The target is a glutamine amidotransferase domain-containing protein from Pseudomonadota, and the sequence used here may be a single domain of it.

Target sequence: MITLIDNYDSFTFNLYHELLKKNDVQIFKNDEIKNNFIKIVNSKAVVISPGPSNPFNSGDCLELVNKIYSFMPILGVCLGHQILGVYFGVKIKVLKIPKHGKVSCIKINNDCKIYTGINKTFKATRYHSLYLEKQNFPNNLQITSQSTDDNILMSFKHKTYPIYGVQYHPESIETIDGSTILKNFIDIL

The site combines helical residues (F37, I38, V41, N42, K67, I68) with loop residues (S43, K44, S70, F71, M72), giving a hydrophobic patch bordered by polar and positively charged groups. The binder is a 67-residue minibinder that approaches it with helix 1, helix 3 and the loop preceding helix 3.

Starting design: QTLQERIEAILLEIARLVVRDLVREEGASMEEIKEELRGSESPLLRAIAEFLERNPGIFEALYREEQ

Structure prediction before any mutation:
């Protein structure tokens, strides 16, 4: 059983469907976390969805991360990546040119288990106006990829715990390697 | 507060909630709680099992709160 935290994302079903191909999945909205905390604790891992908000207005996601990151695998997607980043002290900034369903070339610049069997460069869909700043990146995190067009941080991992953030959308049909990336996260379990 | 002290404080908080739930919802004994947590596919529940095993006095106190 994997827990998917839904940040009220218009396309949560796409991420849910991709995860369901690989494991049983339960879904809770970001304001249903407290009432379902025991069910979340019973799961193998947590995935935090995209969403329209910002990482500081994401229901109880930051509190959930605080309680579980030392004990459970977490994958954050888009908004979820930003939530994980700000939790660990990464600064959030506004893109000069927002991305609205645009495909970027992503360069993998450090070894990471989620990229097993993935070419050093790959294409992924982006849908965001905010990004995590690379400058003064926290010592307990490692940047694992970045976009080649605008040099934006596209993924990171925690150095100690199995915590991964991806800014791009692995659930998008135009992210050809996205299903493999999601499978690689689940295989960490 | 050190990282380890913070981790153990969080484990105690979650252990209290988990023990309460197992007693209230399942009527579990202390032995049944240990077995269920050890056998869980959840890494967090297994960490709670190890925490309660290292701290039997804490486990007894948490269990007694629900009697």
């Amino acid at each position: 059983m994997i827990t998917l935290i839904d940040n009220y994302d218009s396309f949560t079903f796409n991420l849910y469907h991709e995860l369901l191909k690989k494991n049983d999945v339960q879904i809770f909205k970001n304001d249903e976390i407290k009432n379902n905390f025991i069910k979340i604790v019973n799961s193998k891992a947590v995935v935090i969805s995209p969403g329209p908000s910002n990482p500081f207005n994401s229901g109880d996601c930051l509190e959930l991360v605080n309680k579980i990151y030392s004990f459970m695998p977490i994958l954050g997607v888009c908004l979820g990546h930003q939530i994980l980043g700000v939790y660990f002290g990464v600064k959030i900034k506004v893109l000069k040119i927002p991305k609205h369903g645009k495909v970027s070339c992503i360069k993998i610049n450090n070894d990471c288990k989620i990229y097993t069997g993935i070419n050093k460069t790959f294409k992924a869909t982006r849908y965001h106006s905010l990004y995590l700043e690379k400058q003064n990146f926290p010592n307990n995190l490692q940047i694992t990829s970045q976009s080649t067009d605008d040099n934006i941080l596209m993924s990171f991992k925690h150095k100690t715990y199995p915590i991964y953030g991806v800014q791009y959308h692995p659930e998008s049909i135009e992210t050809i390697d996205g299903s493999t990336i999601l499978k690689n996260f689940i295989d960490i379990l | 507060q050190t990282l380890q002290e913070r981790i153990e404080a969080i484990l105690l908080e979650i252990a209290r909630l988990v023990v309460r739930d197992l007693v209230r919802e399942e009527g579990a004994s202390m032995e049944e709680i240990k077995e269920e947590l050890r056998g869980s596919e959840s890494p967090l529940l297994r960490a709670i099992a190890e925490f309660l095993e290292r701290n039997p006095g804490i486990f007894e106190a948490l269990y007694r709160e629900e009697q």

All structures and outcomes described here are computed, with no affinity measurements to support them. Each trial edits the template, meaning the best design so far, and is compared with it.

## Trial 1: L11->F

L11->F, in binder helix 1, is predicted to bind far worse. The leucine rests against the target's F71, whereas the variant has no reliably modelled complex. Phenylalanine is also hydrophobic, but its rigid ring may be too bulky for this space.

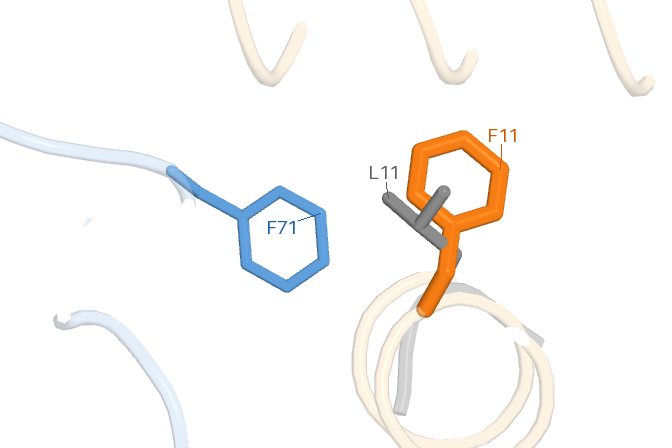
L11->F beside target F71, with the old side chain gray, the new one orange and target residues blue. These views use one predicted model apiece and draw its polar contacts as dashes; the text counts only contacts that most of the models share.

## Trial 2: R6->A

R6->A is expected to reduce affinity sharply. From helix 1, the arginine hydrogen-bonds to the target's N66 and Y69. Alanine has neither the reach nor the donor groups to do so, which may explain why the variant cannot be placed with confidence.

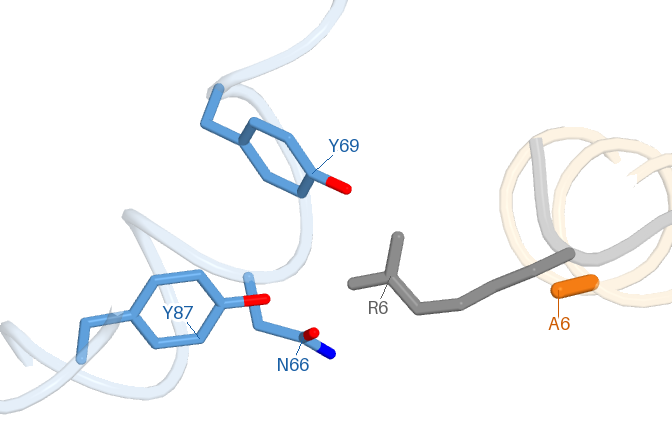
R6->A with target N66, Y69 and Y87.

## Trial 3: L44->K

In helix 3, L44->K is predicted to be severely damaging. The binder's leucine lies against target V41, F71 and M72, and no dependable binding arrangement emerges with lysine. Burying a charge among these nonpolar side chains is probably costly.

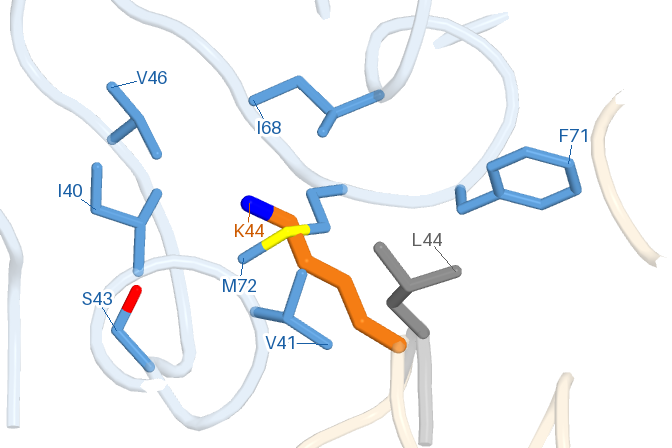
L44->K, superimposed on the template's pose, with target residues including V41, I68, F71 and M72.

## Trial 4: L11->Y

L11->Y is predicted to bind much worse. As with phenylalanine, the leucine's contact with target F71 gives way to an uncertain complex. The shared outcome suggests that an aromatic ring fits poorly here, with or without a hydroxyl.

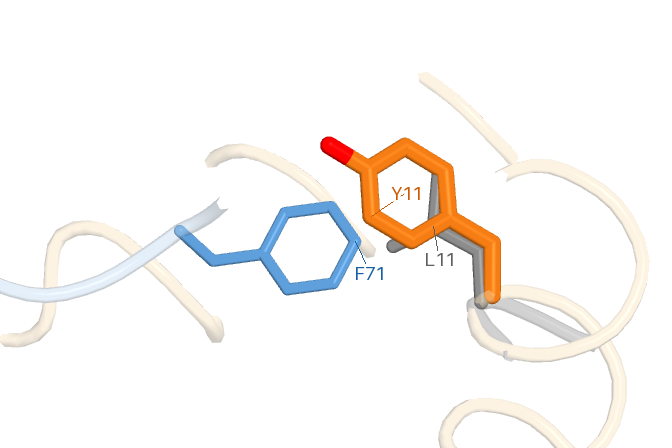
L11->Y, superimposed on the template's pose, beside target F71.

## Trial 5: L44->S

L44->S is expected to reduce affinity greatly, and its placement on the target is unreliable. Small, polar serine would leave target V41, F71 and M72 without the cover leucine provides. Taken with lysine, this points to a need for a substantial nonpolar side chain.

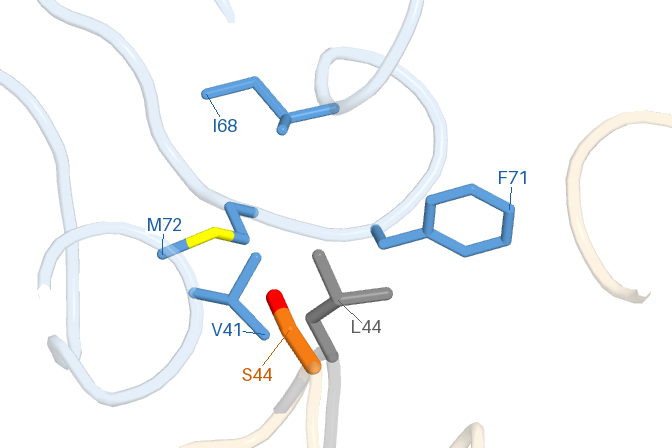
L44->S, superimposed on the template's pose, with target V41, I68, F71 and M72.

## Trial 6: P43->E

P43->E, at the start of helix 3, is predicted to be highly damaging. The proline touches target K44 and M72. Glutamate could in principle pair with that lysine, yet no convincing complex forms, perhaps because proline's compact ring and constrained backbone matter more.

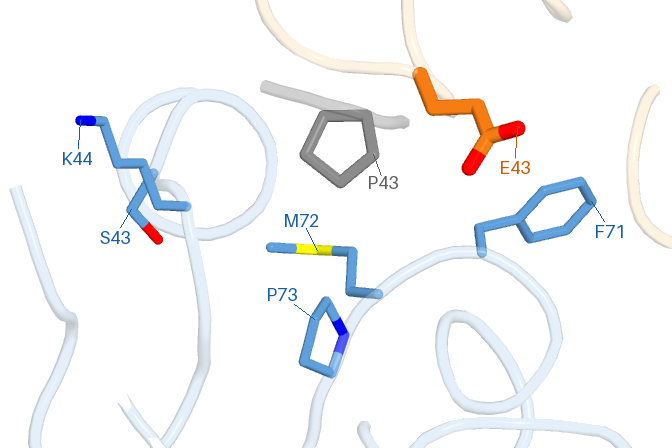
P43->E with target S43, K44, F71, M72 and P73.

## Trial 7: S42->Y

The loop edit S42->Y is predicted to bind far worse. The binder's serine hydrogen-bonds to the backbone of target V41 and S43 and sits against N42. Tyrosine carries its hydroxyl much farther out and probably cannot fit so close to the target's main chain; its pose remains unresolved.

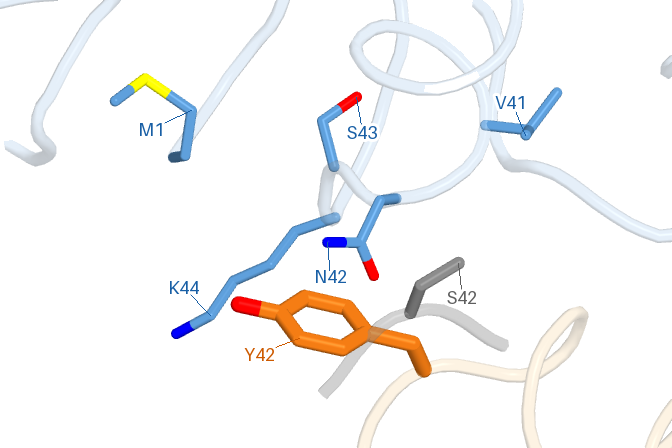
S42->Y with target M1, V41, N42, S43 and K44.

## Trial 8: L17->M

L17->M, in helix 1, is expected to enhance affinity, and the variant becomes the template. Both side chains contact target F37. Elsewhere, binder I14 gains contact with target K67, while binder E41 loses a hydrogen bond to the backbone of target M1. Flexible methionine may settle better against the aromatic ring, although the contacts alone do not establish this.

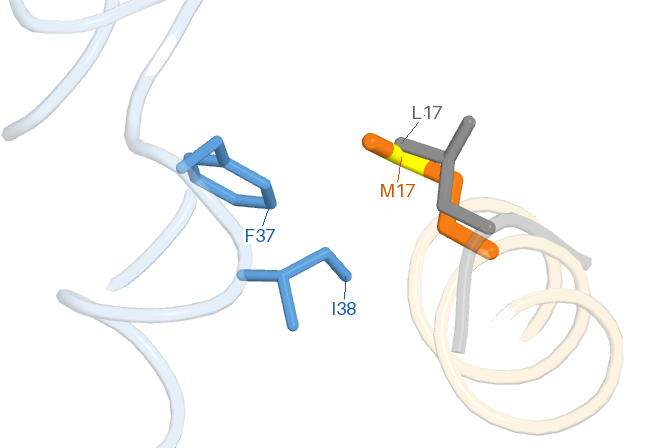
L17->M with target F37 and I38.

## Trial 9: I7->R

I7->R is predicted to be advantageous and is carried forward with M17. Like isoleucine, the arginine lies against target S70 and F71, but it also hydrogen-bonds to the S70 backbone. Its aliphatic stem seems to preserve the packing while its tip adds a polar anchor, evidently outweighing the loss of contact between binder I14 and target K67.

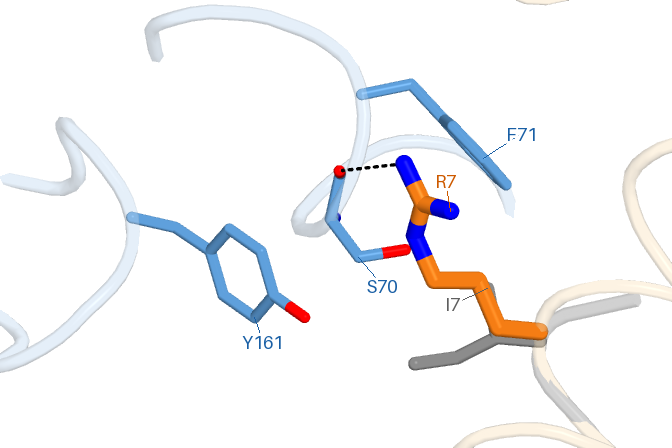
I7->R with target S70, F71 and Y161.

## Trial 10: I10->W

I10->W, in helix 1, is predicted to bind much worse. Tryptophan retains isoleucine's contact with target K67, but the salt bridge from binder E13 to that lysine disappears. The large indole may disturb the position K67 needs for charge pairing.

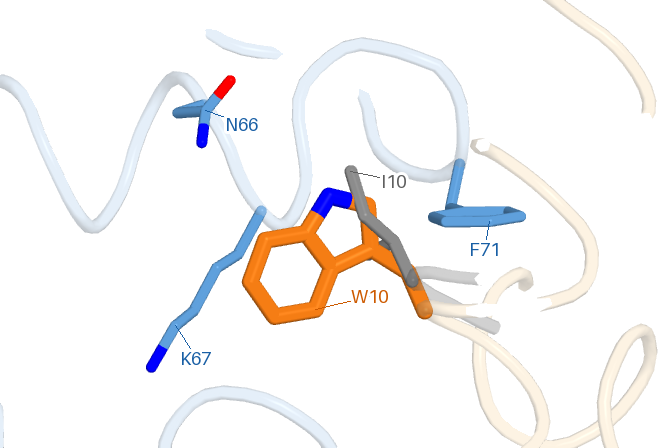
I10->W with target N66, K67 and F71.

## Trial 11: I14->M

I14->M is expected to reduce affinity substantially. The isoleucine touches target F37 and V41; methionine keeps F37 but exchanges V41 for K67, while binder A47 comes against target F71. The contacts do not readily explain so large an effect, though branched isoleucine may fill this space more snugly.

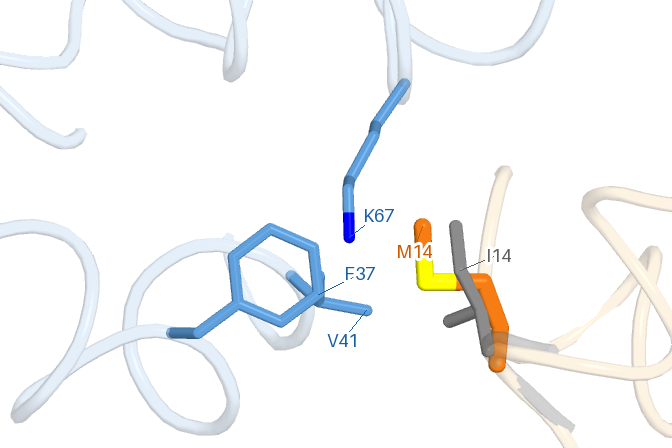
I14->M with target F37, V41 and K67.

## Trial 12: L11->V

L11->V is predicted to bind worse. Valine still meets target F71, but being shorter than leucine, it probably covers less of the ring. The penalty is milder than with the aromatic replacements.

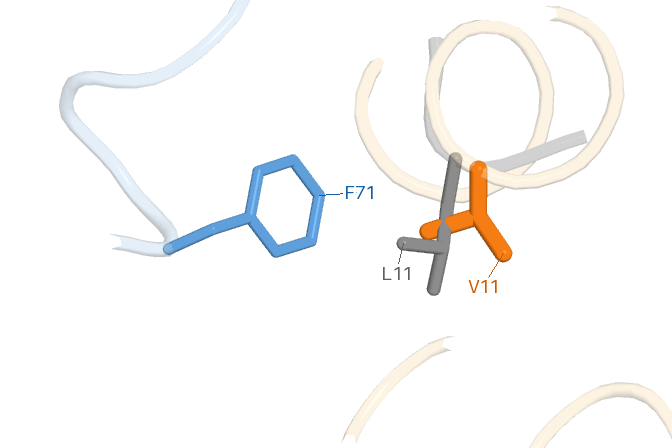
L11->V beside target F71.

## Trial 13: L45->Y

In helix 3, L45->Y is predicted to bind better, so it joins R7 and M17 in the template. The target partners remain V41 and N42, and no new hydrogen bond appears. A broader ring may cover this partly nonpolar, partly polar surface more fully than leucine does.

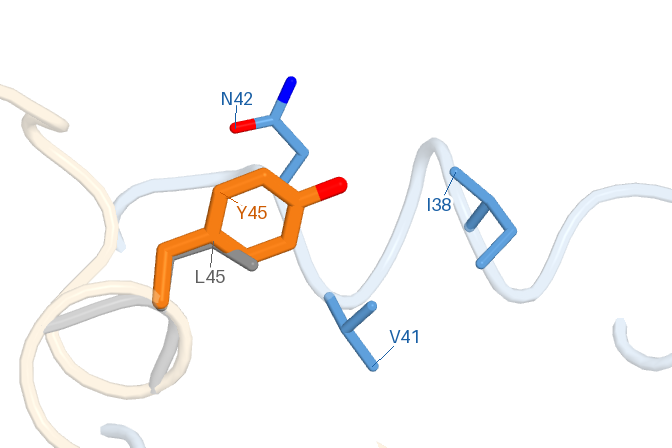
L45->Y with target I38, V41 and N42.

## Trial 14: S40->M

S40->M, in the binder's loop, is predicted to be strongly damaging. Serine and methionine each only graze target N42, so the contacts leave the result unexplained. One possibility is that serine helps shape the loop leading into helix 3.

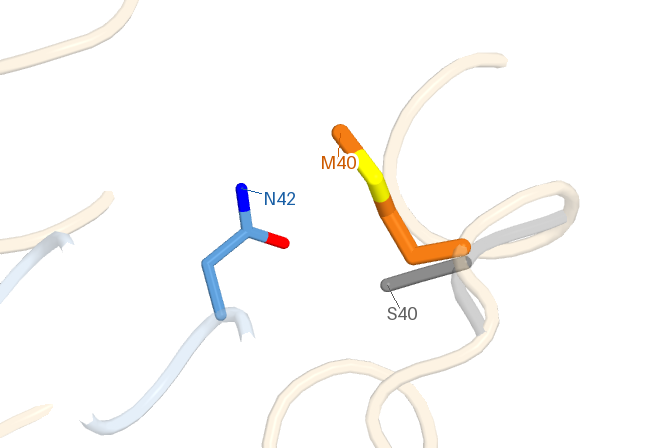
S40->M beside target N42.

## Trial 15: L11->A

L11->A is expected to reduce affinity. Alanine remains in touch with target F71, and binder A47 now reaches that ring too, apparently without compensating for the lost bulk. Leucine thus seems well sized: smaller side chains likely underfill the space, and aromatic ones likely crowd it.

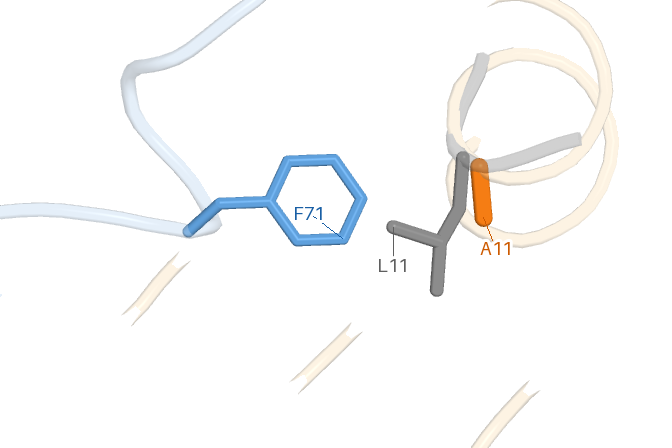
L11->A beside target F71.

## Trial 16: L44->M

L44->M is predicted to be tolerated, with essentially no change, and the template keeps leucine. Methionine preserves the contacts with target V41, F71 and M72 and adds I68, while binder S42 loses its hydrogen bond to the backbone of target S43. The gain and loss may cancel.

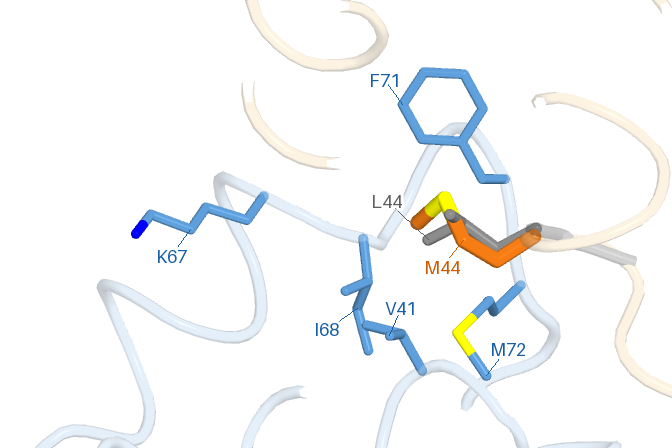
L44->M with target V41, K67, I68, F71 and M72.

## Trial 17: Y45->D

Y45->D is predicted to bind far worse. The tyrosine covers target V41 and N42, whereas the aspartate variant finds no trustworthy pose. A short, charged side chain would remove the nonpolar surface that leucine and tyrosine both offer to V41.

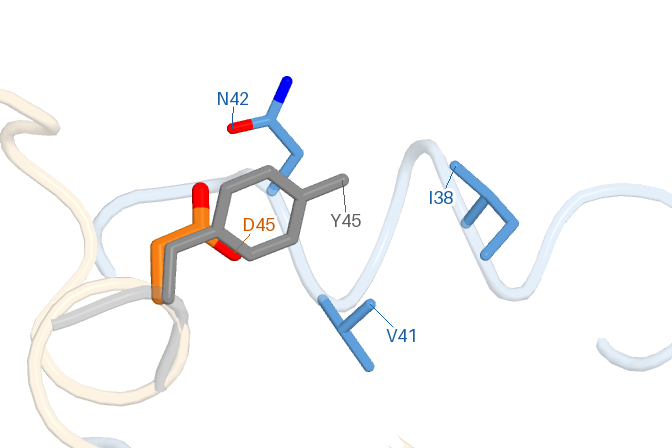
Y45->D, superimposed on the template's pose, with target I38, V41 and N42.

## Trial 18: L44->Y

L44->Y is predicted to be damaging, so the template stands. Tyrosine keeps leucine's target partners, adds I68 and hydrogen-bonds to the K67 backbone. Binder I14 and M17 gain contact with target V41 and I38, respectively, while binder R7 no longer rests against target S70. The ring may force the helices into a less favorable fit, showing that extra contacts need not improve a design.

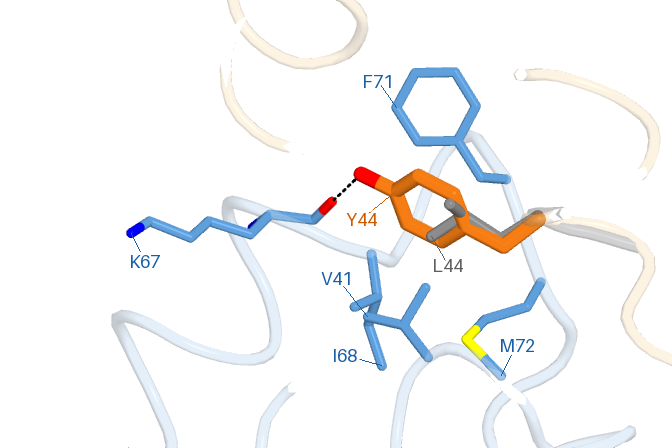
L44->Y with target V41, K67, I68, F71 and M72.

## The final design

The best design carries I7->R/L17->M/L45->Y. It is predicted to bind far better than the starting design, and its interface is modelled with confidence.

Final sequence: QTLQERREAILLEIARMVVRDLVREEGASMEEIKEELRGSESPLYRAIAEFLERNPGIFEALYREEQ

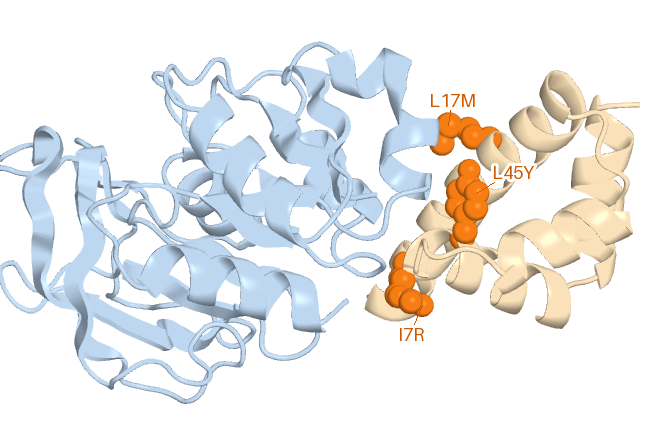
The final complex, with the target pale blue, the binder pale orange and side chains that differ from the start as orange spheres.

## What the target wants from a binder

The predictions favor closely fitted hydrophobic side chains against target F37, V41, F71 and M72. On the binder, this means leucine at 11, isoleucine at 14, methionine at 17, leucine or methionine at 44, and tyrosine at 45, where the surface extends to target N42.

Around this patch, they favor binder R7 reaching the backbone of target S70, and I10 beside the salt bridge from E13 to target K67. Binder S42 holds the target's main chain, and S40 and P43 are best retained with it. Binder E41 pairs with target K44 throughout the comparison of start and finish, but is never edited. R6 matters in the starting design, although its hydrogen bonds are absent from the final model.

The predictions argue against charge at binder positions 43 to 45, as tried here, against shrinking the side chains at 11 and 44, and against aromatic bulk at 10, 11, 42 and 44. Even among hydrophobic residues, they favor a shape matched to each position, since methionine is expected to enhance affinity at 17, leave it unchanged at 44 and greatly reduce it at 14.